The target was the bifunctional protein PyrR from an Elusimicrobiota bacterium.

Target sequence: MKVILKKGQINKIIQTLAKKVVKKYKKLDNLVIIGIHTNGVYIAQRLIEMIKKLKNKTIKLGYLDITFYRDDIGYRKVIQQPKETKIDFDINEKDVLLVDDVLYTGRTIRAAMEQILELGRPKSISVLVLIDRGLRELPIYAEFVGKKIKTTPNQQIELFLKETNGNDTIVLYNKK

Starting nanobody, numbered sequentially along the chain: EVQLVESGGGLVQAGGSLRLSCVASGITLKDNLTAWYRQPPGNERDWVATIVGDETDYADSVKGRFTVSRDNAKNTLYLQMNSLEPEDTATYYCWDALYKIWGQGTLVTVSS

A model of the two together, with the target as the first chain:
């Protein structure tokens, strides 16, 4: 395993992403943020905290579970338990910012967009990811990218975040 | 069988030192992210230190006092604990990130 990001670097990247978000969305009152379970929710929570520090605005946060549509479901021998989808606000005519940890094939983001569009008609959907690892299989991009890392199909990126592991470490390694 | 076994815990006076060991079997630690955690009595499990390759990281409460290391030939993770304080009293666990496994823990008690 190789360390690609530590706590200080991750915090600085999220701060930079928060500044870009507030620059893009001049009226933050229309912005809602939806985190994709699990790490996307933690990144979204941190992003909202940064926005509150920058602009003294509280952004509504939703949670989205796409467990049955994840890119990596075929690599696991055990079916994972679904997390709770919770979107307690109207998304019609809202600017929706989807947040995930890693952009890979685009299939996770495509599944998340499909579920959002079943709930209503947002004004826009934009995507924020901490890492873009390449290897797209769909014409999907993130408007906000923390770090681009070129990877191979045999490599995996894994996030160990404070919320689950007590410390922030992101690693790259070969699948065995 | 994949297994992590901690040892070296015990009773020590404040200001003392202790070295914990975590011996791995069925896995190789060399290239993995491995970490030490501790669970104080009646509290949640807290992160202490991480090692991956030659890179180390420490919780603020132990920086400068604790050192994590790995002996690849012995397939063993170490935690050198110096200048121990009563607040360091906990059960100490090792963890391997690749296999998502924990050891059984070793108790460290620091008396005043």
């Amino acid at each position: 395993m190789k360390v690609i990001l530590k706590k200080g670097q991750i915090n600085k990247i999220i701060q930079t992403l928060a500044k870009k978000v507030v620059k893009k969305y001049k009226k933050l009152d229309n912005l809602v943020i939806i985190g994709i379970h699990t790490n996307g929710v933690y990144i979204a929570q941190r992003l909202i905290e940064m926005i509150k520090k920058l602009k003294n605005k509280t952004i509504k946060l939703g949670y989205l579970d796409i467990t049955f549509y994840r890119d990596d479901i075929g690599y696991r021998k055990v079916i994972q338990q679904p997390k709770e989808t919770k979107i307690d606000f109207d998304i019609n005519e809202k600017d929706v910012l989807l947040v995930d940890d890693v952009l890979y094939t685009g299939r996770t983001i495509r599944a998340a967009m499909e579920q959002i569009l079943e709930l209503g008609r947002p004004k826009s959907i934009s995507v924020l990811v901490l890492i873009d690892r390449g290897l797209r299989e769909l014409p999907i991009y993130a408007e906000f990218v923390g770090k681009k890392i070129k990877t191979t199909p045999n490599q995996q990126i894994e996030l160990f975040l404070k919320e689950t592991n007590g410390n922030d470490t992101i690693v790259l390694y070969n699948k065995k | 069988e994949v297994q992590l076994v901690e040892s070296g815990g015990g009773l020590v006076q404040a200001g003392g030192s202790l070295r914990l060991s975590c011996v791995a079997s069925g896995i190789t630690l060399k290239d993995n992210l491995t970490a030490w955690y501790r669970q104080p009595p009646g509290n949640e499990r807290d992160w202490v230190a991480t090692i991956v390759g030659d890179e180390t990281d420490y919780a603020d409460s132990v920086k400068g006092r604790f050192t994590v290391s790995r002996d690849n030939a012995k397939n063993t993770l170490y935690l050198q604990m110096n200048s121990l304080e009563p607040e360091d009293t906990a059960t100490y666990y090792c963890w391997d990130a690749l296999y998502k496994i924990w050891g059984q823990g070793t108790l460290v008690t620091v008396s005043s």

All structures and outcomes described here were predicted by computation, and none was measured.

The first mutant combined the binder replacements D31Y and L98S, and the predicted verdict for binding was a large impairment. In CDR1, residue 31 kept its backbone hydrogen bond to target M1. In CDR3, L98 had rested against target M1 and Y173, whereas serine only grazed M1. Lost hydrophobic packing was a plausible cause, although either replacement could have contributed.

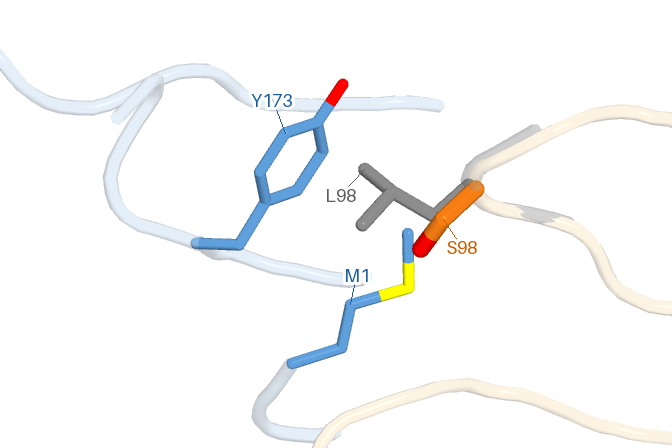
L98S beside target M1 and Y173, with the old side chain gray, the new one orange and target residues blue. Dashes in these pictures mark polar contacts in a single prediction; only those that persist from model to model count as bonds in the text.

Computationally, the E55L mutant bound less well than the current lead, still the starting design. E55 in CDR2 had packed against target V3 and formed a salt bridge with target K6. Leucine lay against K6 but could not pair with its charge, suggesting that an acid suited this position.

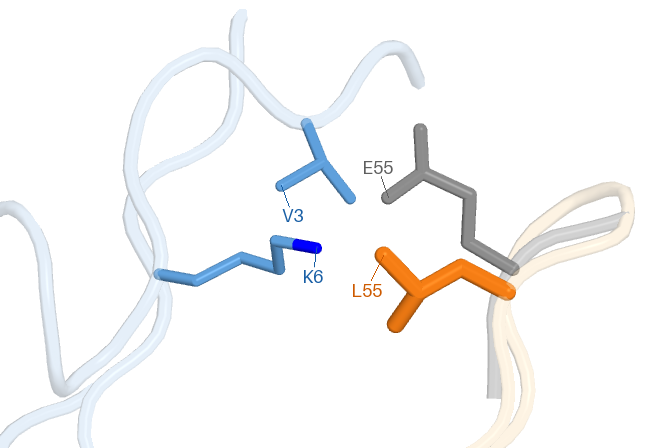
E55L beside target V3 and K6.

N32Q with A97L was likely a major setback. Residue 32 in CDR1 only brushed target M1, before and after. In CDR3, L97 kept alanine's contact with target F160 and also reached M1. Binder L33 traded target T169 for M1, while binder D31 lost its backbone bond to M1 and L98 its packing there. The bulkier leucine may have crowded its neighbors.

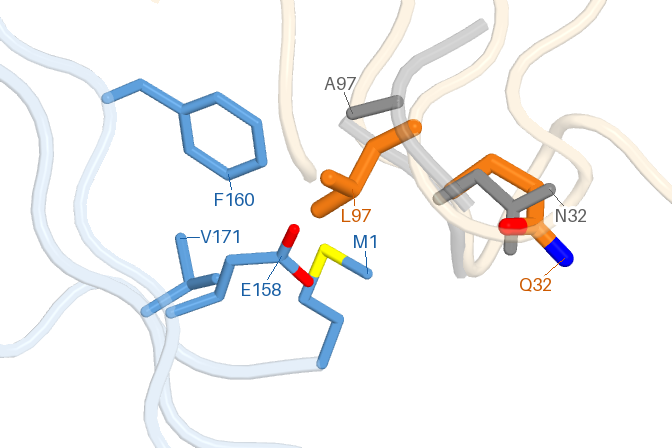
A97L and N32Q with target M1, E158, F160 and V171.

When D31Y and V52Y were introduced together, the computed verdict was severe impairment. The lead had held target M1 through the D31 backbone, and target M1 and V3 through V52 in CDR2. The mutant could not be placed reliably, so its contacts offered no explanation.

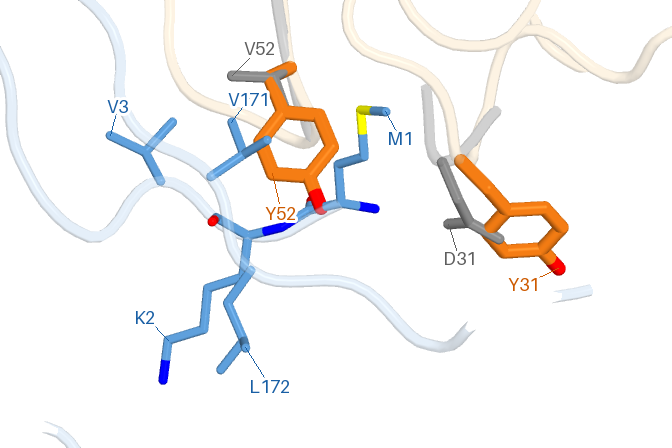
V52Y and D31Y laid onto the earlier design's pose, near target M1, V3 and V171.

In the model, the L98Y mutant bound more favorably than the current lead and took its place. Tyrosine preserved leucine's packing against target M1 and Y173 and extended it to target K176. Its longer, aromatic side chain probably covered more of the patch where the target's two termini met.

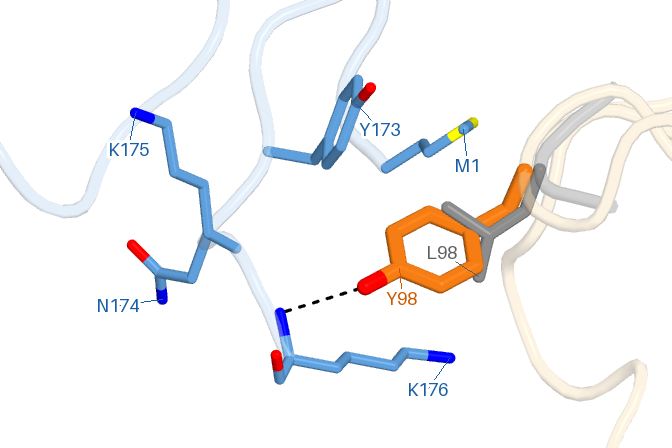
L98Y beside target M1, Y173 and K176.

T34L with E55D was likely an improvement, and both were carried forward. Residue 34 in CDR1 made no lasting target contact in either form, while D55 retained the packing against target V3 and the salt bridge with K6. The contacts therefore did not explain the gain, and neither replacement could be credited alone.

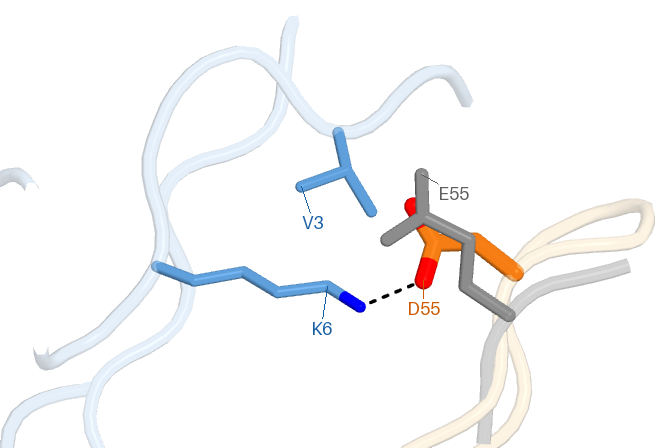
E55D beside target V3 and K6.

With V52S and K100D, the predicted verdict was a large impairment, and no dependable binding arrangement emerged. V52 had supplied a nonpolar surface for target M1 and V3, and K100 in CDR3 had formed a salt bridge with target E158. Serine may have packed poorly, and aspartate may have repelled E158, but these effects were not separated.

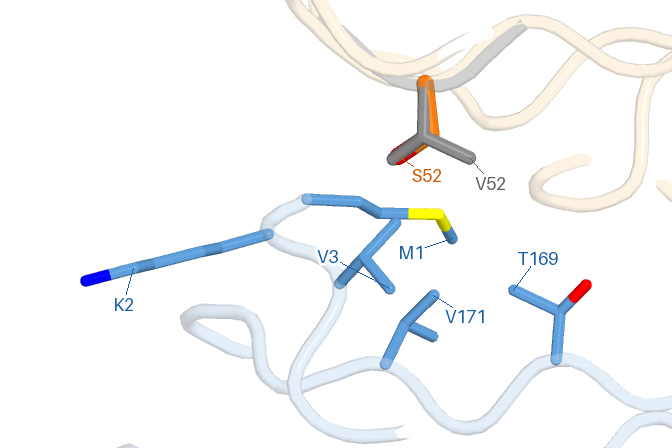
V52S laid onto the earlier design's pose, near target M1, V3 and V171.

Computationally, the D57T mutant bound far less well than the current lead. Threonine at this CDR2 position kept aspartate's hydrogen bond to target N167, although binder D55 lost its packing against target V3. Such modest changes hardly explained the size of the drop. Removing a negative charge near target K6 may have mattered.

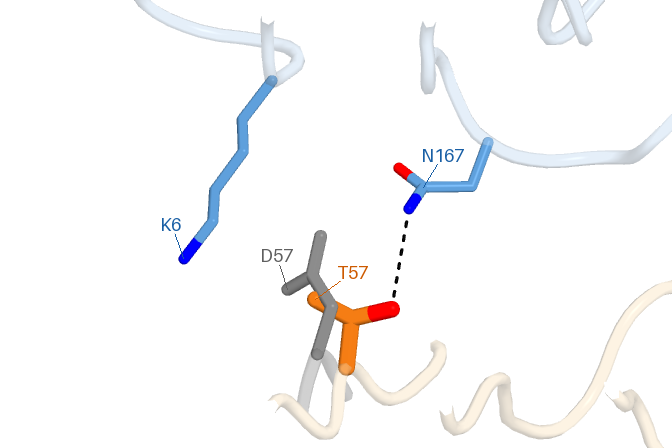
D57T beside target K6 and N167.

A97G was likely an improvement, and it joined the current lead. Alanine had packed against target F160, whereas glycine only skimmed target M1, E158 and F160. Elsewhere, binder N32 gained a hydrogen bond to target K176. Removing the methyl group perhaps let the loops settle differently, exchanging a local contact for a better overall fit.

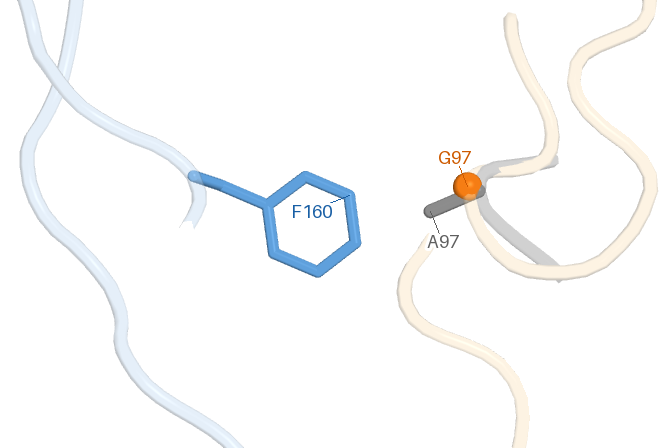
A97G beside target F160.

Once D31K and Y99P were introduced, predicted binding was greatly impaired. K31 kept the backbone bond to target M1, while proline in CDR3 gave up tyrosine's faint contact with target K176. Binder N32 lost its hydrogen bond to K176, and Y98 lost one that it had been making to the K176 backbone. Proline's rigid ring may have distorted the loop, though the charge reversal at 31 could also have hurt.

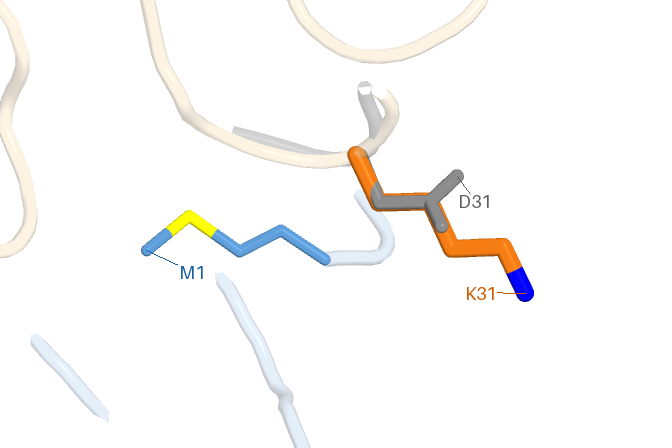
D31K beside target M1.

The modelled T50H mutant bound much less favorably than the current lead. T50 in CDR2 had scarcely reached target N167 and T169, and histidine packed against T169. However, binder L33 lost T169, D55 lost its packing against target K6, and D31 exchanged its backbone-to-backbone bond with target M1 for a different hydrogen bond. The ring seemed to gain its contact by displacing others.

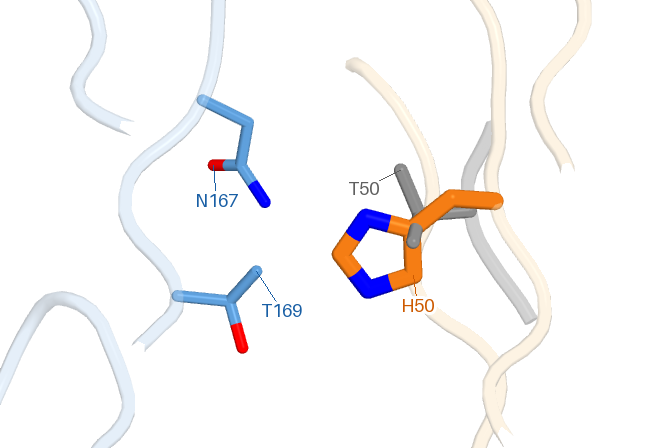
T50H beside target N167 and T169.

W95L was likely a serious setback. The CDR3 tryptophan had lain against target F160, but leucine made no persistent contact. Binder N32 lost its bond to target K176, D55 lost its packing against target K6, and D31 bonded differently to target M1. The broad indole ring probably both reached F160 and steadied the wider interface.

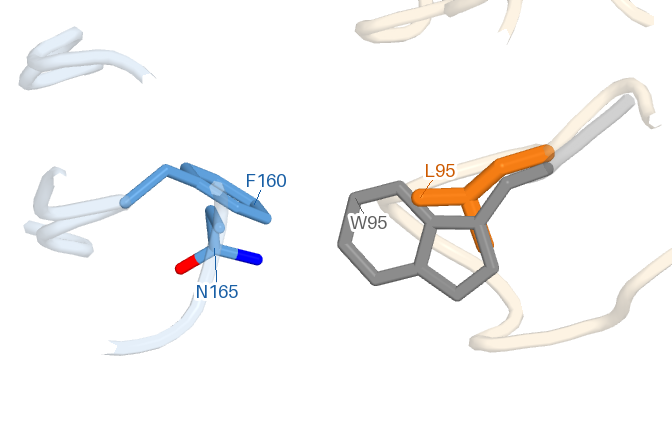
W95L beside target F160 and N165.

For N32W with Y98W, the computed verdict was a large impairment, with no trustworthy placement on the target. Both original residues had hydrogen-bonded to target K176, and Y98 had also packed against target M1, Y173 and K176. Two tryptophans may have been too bulky here, but their individual effects remained unknown.

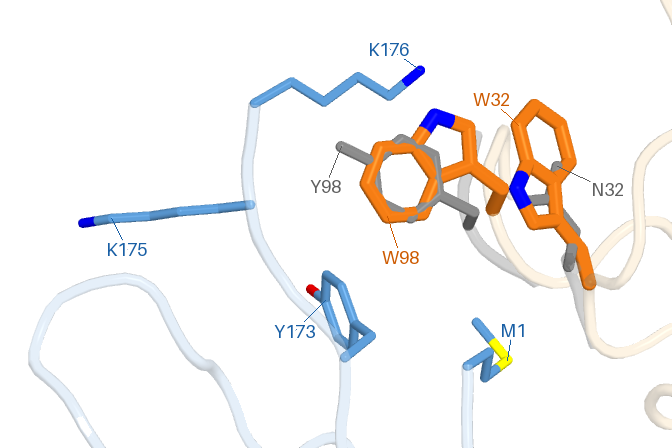
Y98W and N32W with target M1, Y173, K175 and K176.

Computationally, the L33K mutant bound far worse than the current lead, and its position on the target was uncertain. L33 in CDR1 had nestled against target F160 and T169. Burying a charge at this largely nonpolar spot would presumably have been costly.

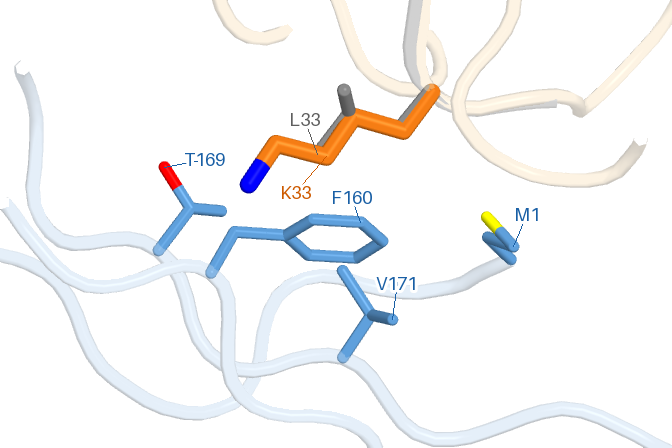
L33K laid onto the earlier design's pose, near target M1, F160, T169 and V171.

V52Y alone was likely a major setback, and it yielded no reliable complex. Valine had fitted against target M1 and V3, where a tyrosine ring probably lacked room. This replacement could thus disrupt predicted binding without its earlier partner, D31Y.

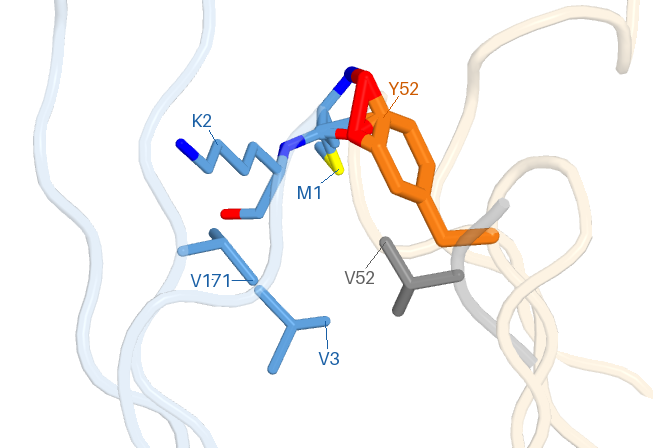
V52Y with target M1, K2, V3 and V171.

When D31F was introduced, the predicted verdict was impairment. The backbone bond to target M1 survived, but binder N32 lost its hydrogen bond to target K176. Although residue 31 bonded through its backbone, its side chain apparently mattered, perhaps through charge or by positioning its neighbor.

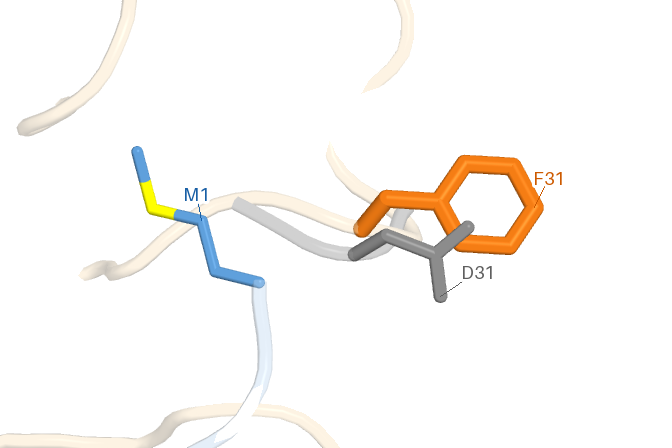
D31F beside target M1.

The best design carried T34L, E55D, A97G and L98Y, and was predicted to bind far better than the starting nanobody, with a confidently modelled interface.

Final sequence: EVQLVESGGGLVQAGGSLRLSCVASGITLKDNLLAWYRQPPGNERDWVATIVGDDTDYADSVKGRFTVSRDNAKNTLYLQMNSLEPEDTATYYCWDGYYKIWGQGTLVTVSS

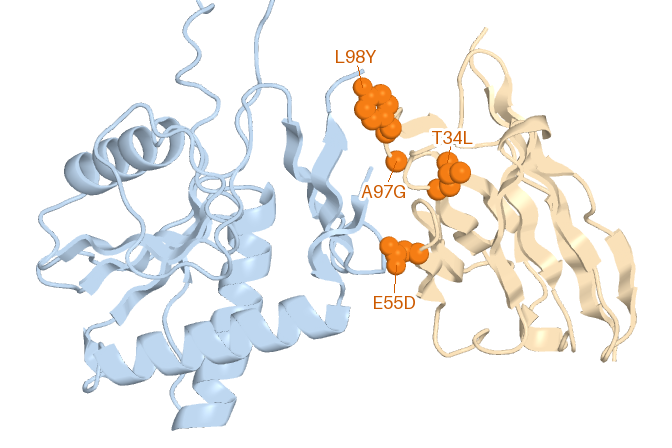
The whole final complex, with the target pale blue, the binder pale orange and the side chains that differ from the start as orange spheres.

Overall, the predictions favored a closely fitted nonpolar center: binder L33 and W95 against target F160, a compact V52 against target M1 and V3, and Y98 spanning target M1, Y173 and K176. Around it they favored polar partners, with acidic binder D55 at target K6, D57 at target N167, N32 at target K176 and the D31 backbone at target M1. Binder K100 paired with target E158, although neither it nor N32 was varied alone. Framework residues Y37 and W47 contacted the target loop from N165 to N167 and were never replaced.

The predictions also favored leaving room, with glycine at binder position 97 and threonine rather than histidine at 50. They argued against a positive charge at 33, a large ring at 31 or 52, a smaller side chain at 95, and removal of the acid at 55 or 57.